The target was a DUF2531 family protein from Shewanella, with this sequence: MGNSLLKAGLWCFAIGLGLWGSPCLAERLRAPDFVPCGRDQLTSWQGEVFNYHRSETQLAFGVRTVDGTLEHLDIAYTLEQMRLNGGLFTLPDWKRLELSPGMLKPSVQVRVWRCDNAGAISFMIDWLE

The starting binder was a nanobody, numbered sequentially along its chain: QVQLVESGGGVVQPGRSLRLSCAASGFTLSDNFMGWYRQAPGKQRELVASIFRGTNNLYYADSVKGRFTISRDNSKNTMYLQMNSLKPEDTAVYYCAKLAPRGSTDDVDVWGQGTQVTVSS

Structure prediction before any mutation:
């Protein structure tokens, strides 16, 4: 995707003030801006999807991660939790990901971001074509 | 009372087949991530196969793909593991498990007591 590196287009200020100019935010590459918590509260895993199930209100699947571990979730979901290749997700995008309703294409991978804010668990799900 | 009871283990020769059963009570099996694990002597438990609802892309460990088949009968609230072309390396205690709904597959809510499978000449 790359657009999260953000073309600050403009450069870091030469004035030597703090680094809060937007172009120098390399540390954000590990946690996309749509993830609502800090790195200390964040885990993620990426890989192949198995045991996929989706209805209008429920989403469940397992992930065989690139490190060989196995993760899974079964959640009530909203479209605001979904991303497609790091970008916006809309309802018609399920047709890009699925062979038929509820049947995920074998080539699709997923990255799951899990945020644990003092026991308040939330997920962001980035579908990867 | 949530319970899982395995059956169908035994001693068989290499190349033969066994079918394990896991009867669930106290919850609806098809509403949960369910798995078969095995533990060989001196080894850690490993997930062999898992199933969730009427899903596609069922999970199988690489060592059993093409030989083992997980399935269920919702009318009996029972999960099965069909084990074909058995090898001595498949010798283990086999457990069925109800997995927690979120997180790692290491998060098991309920274990069965296990059934021994021994593959020897």
């Amino acid at each position: 995707m790359g657009n999260s590196l953000l073309k600050a287009g403009l450069w870091c200020f030469a004035i030597g003030l703090g680094l809060w100019g937007s172009p120098c935010l390399a540390e954000r590459l590990r946690a996309p801006d749509f993830v609502p918590c800090g790195r200390d509260q964040l885990t993620s895993w990426q890989g192949e999807v198995f045991n996929y199930h989706r209805s209008e209100t429920q989403l469940a699947f397992g992930v065989r991660t690139v490190d060989g571990t196995l993760e899974h979730l079964d959640i009530a979901y909203t479209l605001e939790q979904m991303r497609l290749n790091g970008g916006l997700f809309t309802l018609p995008d399920w047709k890009r990901l699925e062979l038929s309703p509820g049947m995920l294409k074998p080539s699709v991978q997923v990255r799951v971001w899990r945020c644990d804010n003092a026991g308040a668990i939330s997920f962001m799900i980035d579908w990867l074509e | 009372q949530v319970q899982l009871v395995e059956s169908g283990g035994g001693v068989v020769q290499p190349g033969r087949s066994l079918r394990l059963s896991c009867a669930a009570s106290g919850f609806t099996l098809s509403d949960n991530f369910m798995g078969w694990y095995r533990q060989a002597p001196g080894k850690q438990r490993e997930l062999v196969a898992s199933i969730f609802r009427g899903t596609n892309n069922l999970y199988y460990a690489d060592s059993v793909k093409g030989r083992f088949t997980i399935s269920r009968d919702n009318s009996k609230n029972t999960m099965y593991l069909q084990m074909n072309s058995l090898k001595p390396e498949d010798t283990a205690v086999y457990y069925c498990a109800k997995l927690a709904p979120r997180g790692s597959t290491d998060d098991v809510d309920v274990w069965g007591q296990g059934t021994q499978v021994t593959v020897s000449s």

All structures and effects described here were computed from predicted interfaces, not measured.

## Candidate 1: positions 59 and 99

Tyr59Asn/Leu99Ile: a far worse predicted binder than the starting design. Tyr59 in the binder's CDR2 had rested against target Phe50 and Leu70, and Leu99 in CDR3 against target His72. The variant could not be placed reliably on the target. Removing an aromatic ring from a hydrophobic patch may have been costly, but the two substitutions were not separated. The starting design remained the current lead.

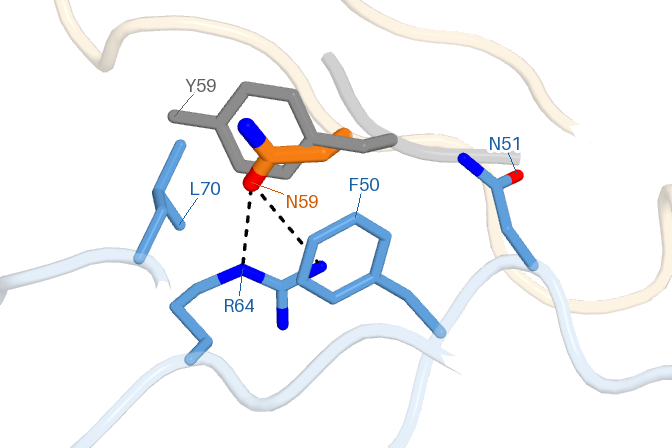
Tyr59Asn near target Phe50, Asn51, Arg64 and Leu70, with the old side chain in gray, the new one in orange and target residues in blue. The close-ups each come from a single predicted structure, whose polar contacts are dashed; the text goes by what most predictions agree on, which may be fewer bonds.

## Candidate 2: positions 99 and 105

Leu99Ile/Thr105Val, applied to CDR3, yielded a binder predicted to be tighter. Ile99 kept the contact with target His72. Val105 retained threonine's packing and backbone hydrogen bond with target Leu70 and also reached His72, although binder Gly103 lost a hydrogen bond to that histidine. Exchanging a hydroxyl for a methyl group plausibly suited this partly nonpolar surface, but neither substitution could be credited alone. Both were carried forward.

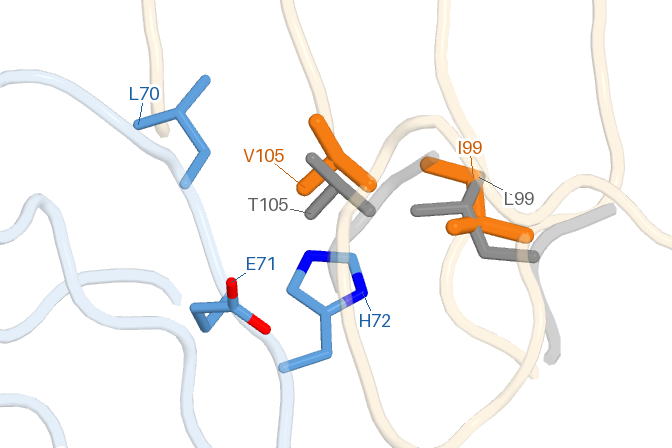
Leu99Ile and Thr105Val beside target Leu70, Glu71 and His72.

## Candidate 3: position 52

According to the model, Phe52Tyr likely enhanced binding. This CDR2 ring lay against target Asn51, His53 and Ala60 before and after, and the new hydroxyl formed a hydrogen bond with target Asp74. Binder Phe33 also gained contact with target Ala60. Tyrosine probably helped by supplying a donor to the carboxylate without sacrificing aromatic packing, and it joined the current lead.

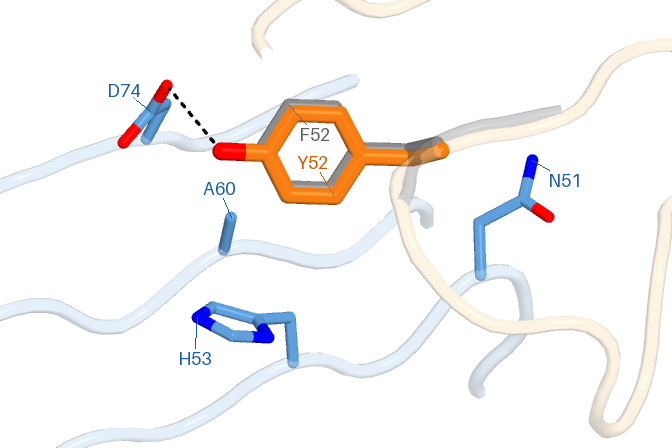
Phe52Tyr among target Asn51, His53, Ala60 and Asp74.

## Candidate 4: position 56

Asn56Arg: essentially no change in predicted binding. Either side chain at this CDR2 position touched target Met103. The longer, positively charged arginine found no additional partner, which may explain why it made so little difference. The current lead kept Asn56.

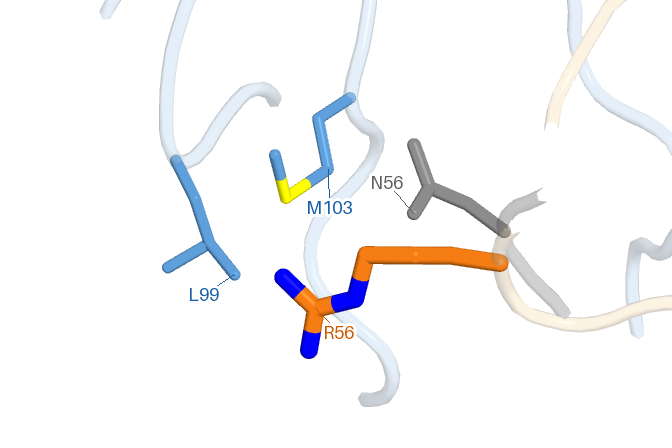
Asn56Arg near target Leu99 and Met103.

## Candidate 5: positions 33 and 57

Phe33Tyr/Asn57Ser, applied to the current lead, yielded a much looser binder in the model. Phe33 in CDR1 had contacted target Ala60, Phe61, His72 and Leu73, whereas tyrosine retained only His72. In CDR2, Ser57 preserved the backbone pairing with target Asn51 but lacked asparagine's hydrogen bond to the backbone of target Val49. Binder Pro101 also lost its backbone bond to target Asp74. Either substitution could have been responsible, and neither was kept.

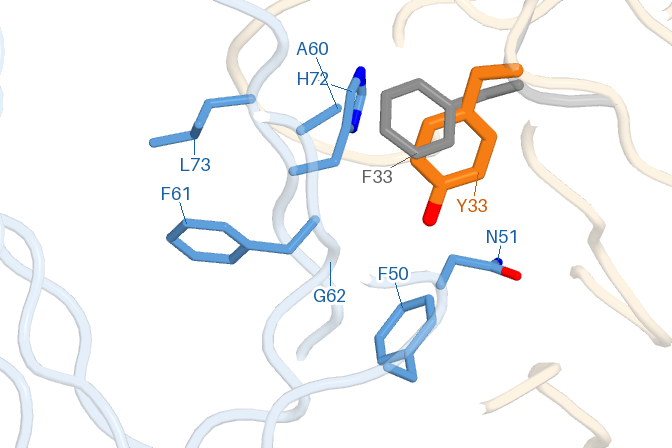
Phe33Tyr with surrounding target residues, including Ala60, Phe61, His72 and Leu73.

## Candidate 6: position 58

By the model's account, Leu58Pro likely strengthened binding. Both residues at this CDR2 position only grazed target Asn51, but contacts around them shifted. Binder Phe33 and Thr55 gained packing against Asn51, and binder Asn57 gained a hydrogen bond to its backbone. Meanwhile, binder Ser50 lost a backbone hydrogen bond with it, and Phe33 lost touch with target Ala60. Because proline restricts the backbone, it may have settled the loop in a shape that served its neighbors. Pro58 was carried forward.

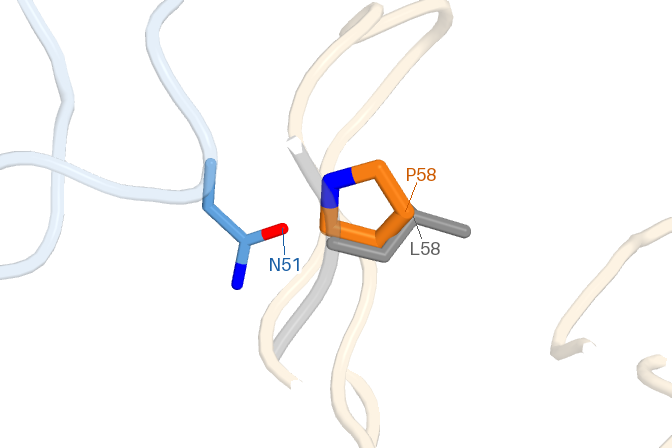
Leu58Pro next to target Asn51.

## Candidate 7: position 29

Leu29Phe: about the same computed binding. Neither residue at this CDR1 position made a consistent contact with the target. Contacts appeared elsewhere, including binder Phe33 with target Ala60 and binder Tyr52 with target Asp74, but brought no clear benefit. Leu29 stayed in the current lead.

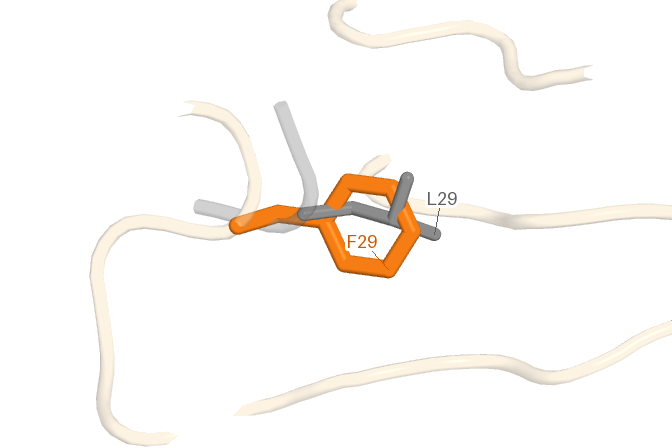
Leu29Phe, with no target residue close enough to be drawn.

## Candidate 8: position 103

Introducing Gly103Leu yielded a binder predicted to be far looser. Leucine kept this CDR3 position's backbone pairing with target His72 and added packing against target Trp45, Glu71, His72, Leu73 and Phe123. However, binder Arg102 and Val105 lost their hydrogen bonds to the backbones of target Asp74 and Leu70, respectively. Making room for a side chain apparently disturbed the loop at a cost that the added packing did not repay. Gly103 was retained.

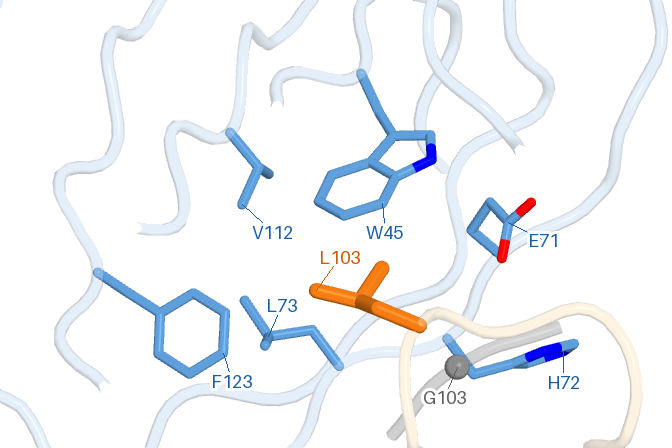
Gly103Leu among target Trp45, Glu71, His72, Leu73, Val112 and Phe123.

## Candidate 9: position 104

The model indicated that Ser104Thr likely diminished binding greatly. Ser104 in CDR3 had made a backbone hydrogen bond with target Glu71, which threonine scarcely brushed. Binder Phe33 gained contact with target Ala60. Threonine's branched side chain may have disfavored the local loop shape, although these modest contact changes did not fully explain so large an effect. The current lead was unchanged.

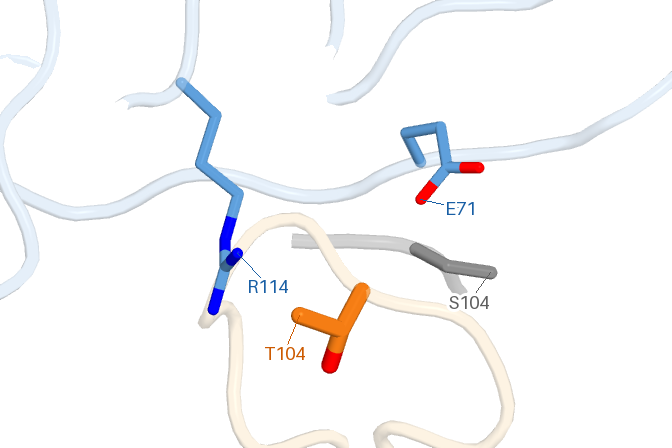
Ser104Thr near target Glu71 and Arg114, with the old binder laid onto the new pose.

## Candidate 10: position 33

Phe33Ser: a much worse binder, by prediction. In the current lead, this CDR1 ring was seated against target Asn51, Phe61, His72 and Leu73. With serine, no dependable binding arrangement emerged. A small polar side chain presumably could not fill the space or replace the ring's nonpolar surface, and the substitution was dropped.

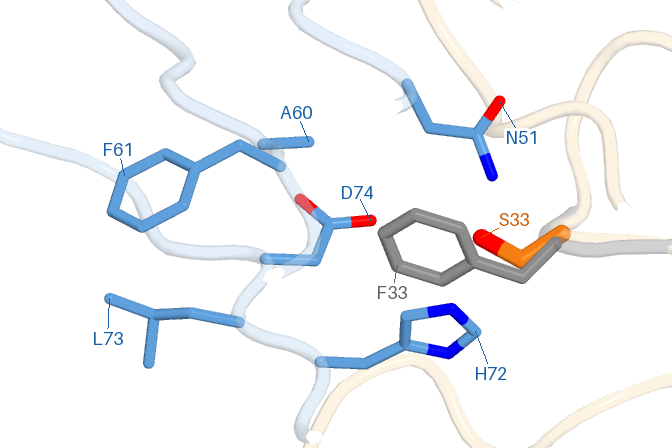
Phe33Ser laid onto the earlier design's pose, near target Asn51, Phe61, His72 and Leu73.

## Candidate 11: position 57

Asn57Ile, applied to the current lead, yielded a far looser modelled complex. Asparagine had packed against target Phe50 and hydrogen-bonded to the backbone of target Val49, Asn51 and Tyr52. Isoleucine, whose side chain cannot form such bonds, kept only the main-chain pairing with Asn51. Binder Tyr52 also lost its bond to target Asp74, and binder Thr55 its bond to target Tyr52. The amide therefore seemed to support a wider CDR2 network, and Asn57 was kept.

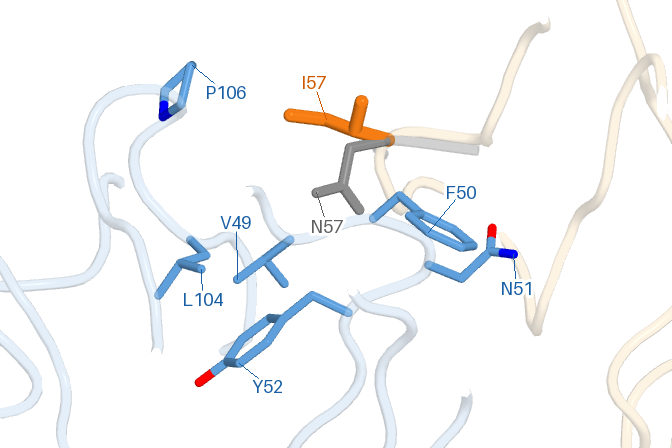
Asn57Ile beside target Val49, Phe50, Asn51 and Tyr52.

## Candidate 12: positions 33 and 52

Judging from the model, Phe33Tyr/Tyr52Phe likely weakened binding severely. Binder Tyr33 touched target Asn51 and His72 but no longer Phe61 or Leu73. Binder Phe52 kept its packing while losing the hydrogen bonds to target Asp74 and Asn51, and binder Ile99 and Val105 both lost contact with target His72. In effect, a hydroxyl had moved from a ring where it had a partner to one where it found none. The cost could not be divided between the substitutions, and neither was retained.

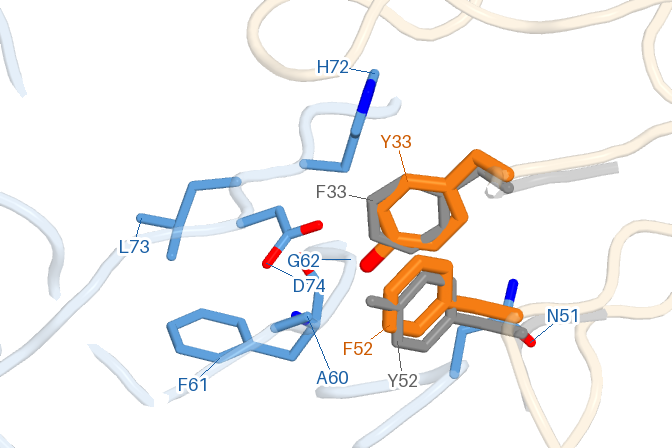
Phe33Tyr and Tyr52Phe near target Asn51, Phe61, His72, Leu73 and Asp74.

## Candidate 13: positions 33 and 58

Phe33Thr/Pro58Tyr: a binder expected to be far worse. The pair removed both the CDR1 ring that met target Asn51, Phe61, His72 and Leu73 and the CDR2 proline at the edge of target Asn51. The resulting complex was too uncertain to yield new contacts, and this candidate alone could not show which loss mattered. The current lead stood.

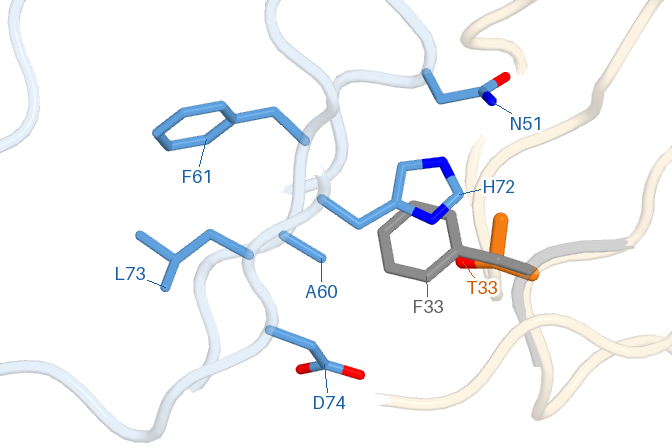
Phe33Thr near target Asn51, Phe61, His72 and Leu73, with the variant laid onto the earlier design's pose.

## Candidate 14: position 33

Phe33Thr, applied by itself, yielded a binder predicted to be much looser. Once more the nanobody had no reliable placement, even with Pro58 present, so this substitution was sufficient for a large loss. Like serine, threonine was probably too small and polar to replace the ring against target Phe61 and Leu73. Phe33 remained.

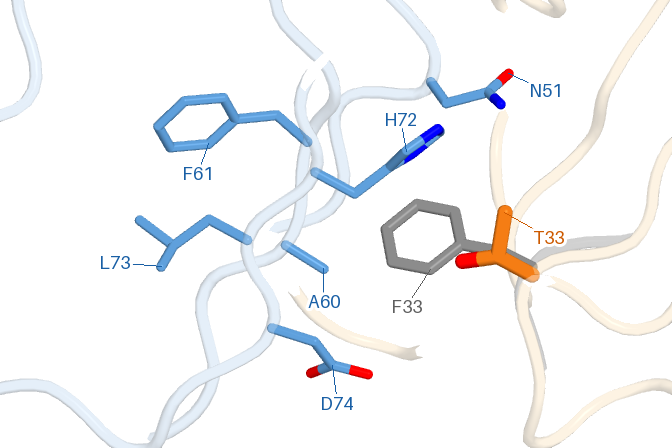
Phe33Thr among target Asn51, Ala60, Phe61, His72, Leu73 and Asp74.

## Candidate 15: positions 52 and 105

On the model's evidence, Tyr52Ile/Val105Leu likely reduced binding sharply. Binder Ile52 touched only target Asn51, giving up tyrosine's hydrogen bonds and its packing with target His53 and Ala60. Binder Asn57 also lost much of its network. Leu105 in CDR3 kept valine's contacts and reached target Phe50, while binder Arg53 gained a salt bridge with target Asp74. The CDR2 losses may have outweighed such gains, but neither substitution was tested alone, and both were discarded.

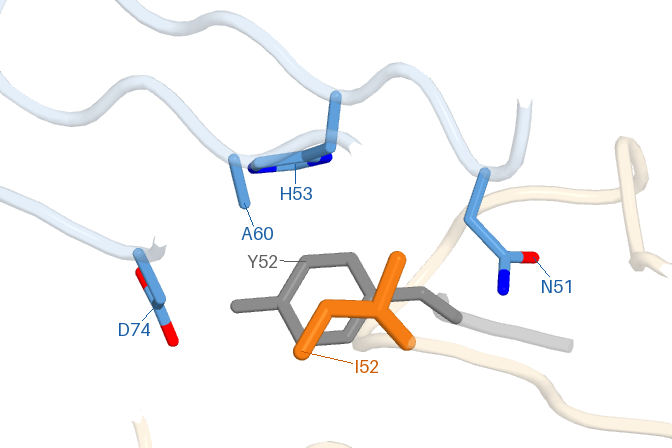
Tyr52Ile beside target Asn51, His53, Ala60 and Asp74.

## Candidate 16: position 50

Ser50Gln: a far worse computed binder. Serine in CDR2 had hydrogen-bonded to target Asn51. Glutamine did so too, and extended to pack against target Leu70 and His72, bonding with the latter. Yet binder Asn57 lost its packing with target Phe50 and its side-chain bonds to the backbone of target Asn51 and Tyr52. The longer residue may have wedged CDR2 out of position, and it was not adopted.

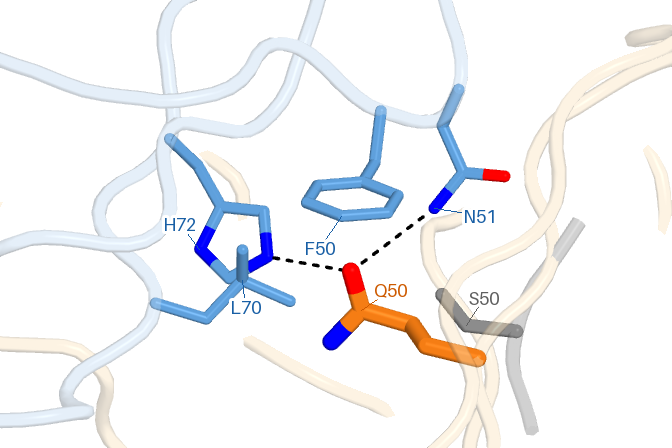
Ser50Gln among target Phe50, Asn51, Leu70 and His72.

## Candidate 17: position 103

Placed in the current lead, Gly103Tyr yielded a much looser predicted binder. Glycine had paired with the backbone of target His72, whereas the tyrosine variant could not be positioned with confidence. Together with the leucine result, this suggested that CDR3 ran too close to the target here to accept a bulky side chain. Glycine was kept.

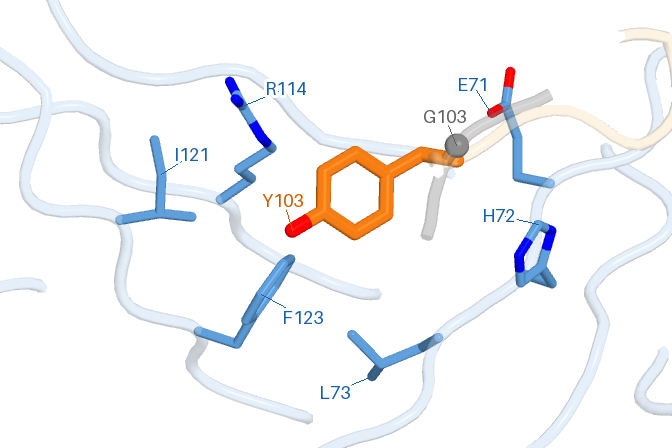
Gly103Tyr near target Glu71, His72, Leu73 and Phe123.

## Candidate 18: positions 99 and 101

From what the model showed, Ile99Ser/Pro101Trp likely diminished binding by a wide margin. In CDR3, Ile99 had leaned on target His72, and Pro101 had formed a backbone hydrogen bond with target Asp74. No trustworthy complex was obtained for the variant. Lost nonpolar contact, lost loop rigidity or tryptophan's bulk could each have contributed, and neither substitution was carried forward.

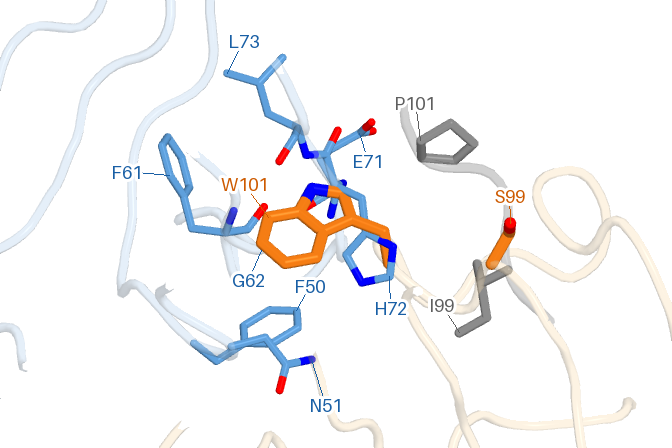
Ile99Ser and Pro101Trp laid onto the earlier design's pose, near target Phe61, Glu71, His72 and Leu73.

## The resulting design and the target's preferences

The best design overall was candidate 6, which carried Phe52Tyr/Leu58Pro/Leu99Ile/Thr105Val. It was predicted to bind far better than the starting design, with a confidently modelled interface.

Its sequence was: QVQLVESGGGVVQPGRSLRLSCAASGFTLSDNFMGWYRQAPGKQRELVASIYRGTNNPYYADSVKGRFTISRDNSKNTMYLQMNSLKPEDTAVYYCAKIAPRGSVDDVDVWGQGTQVTVSS

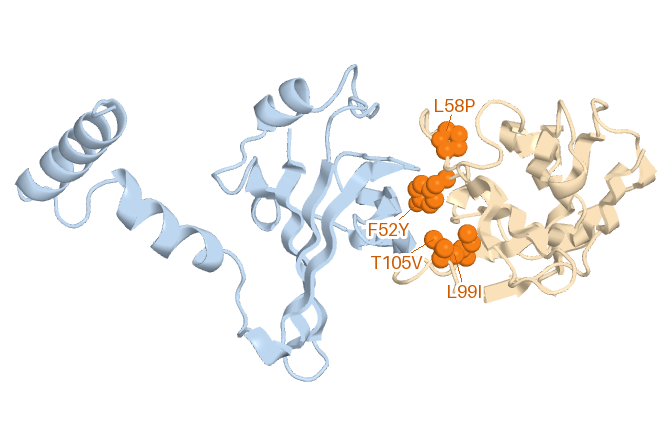
The whole final complex, with the target in pale blue, the binder in pale orange and the side chains that differ from the start as orange spheres.

The predictions favored a binder that combined aromatic packing with close backbone pairing. In CDR1, position 33 called for phenylalanine against target Phe61, His72 and Leu73. In CDR2, the preferred residues were a small serine at 50, a tyrosine at 52 that could both pack and bond to target Asp74, an asparagine at 57 to engage the target backbone around Asn51, and a proline at 58. Binder Tyr59 covered target Phe50 and Leu70, although its contribution was never isolated.

In CDR3, the predictions favored a backbone lying along target Leu70 to Asp74, with Pro101 retained, glycine at 103 and serine at 104. The branched nonpolar residues Ile99 and Val105, favored as a pair, met target His72. Binder positions 29 and 56 were indifferent to the substitutions tried.

The changes to avoid in the binder, according to the predictions, were small polar residues at 33, bulk at 103, a long side chain at 50, branching at 104 and a hydrophobic replacement at 57. Tyrosine at 33 also fared poorly in both combinations that contained it. Extra packing did not improve predicted binding when it came with the loss of the hydrogen bonds from binder Asn57, or from Arg102 and Val105, to the target's backbone.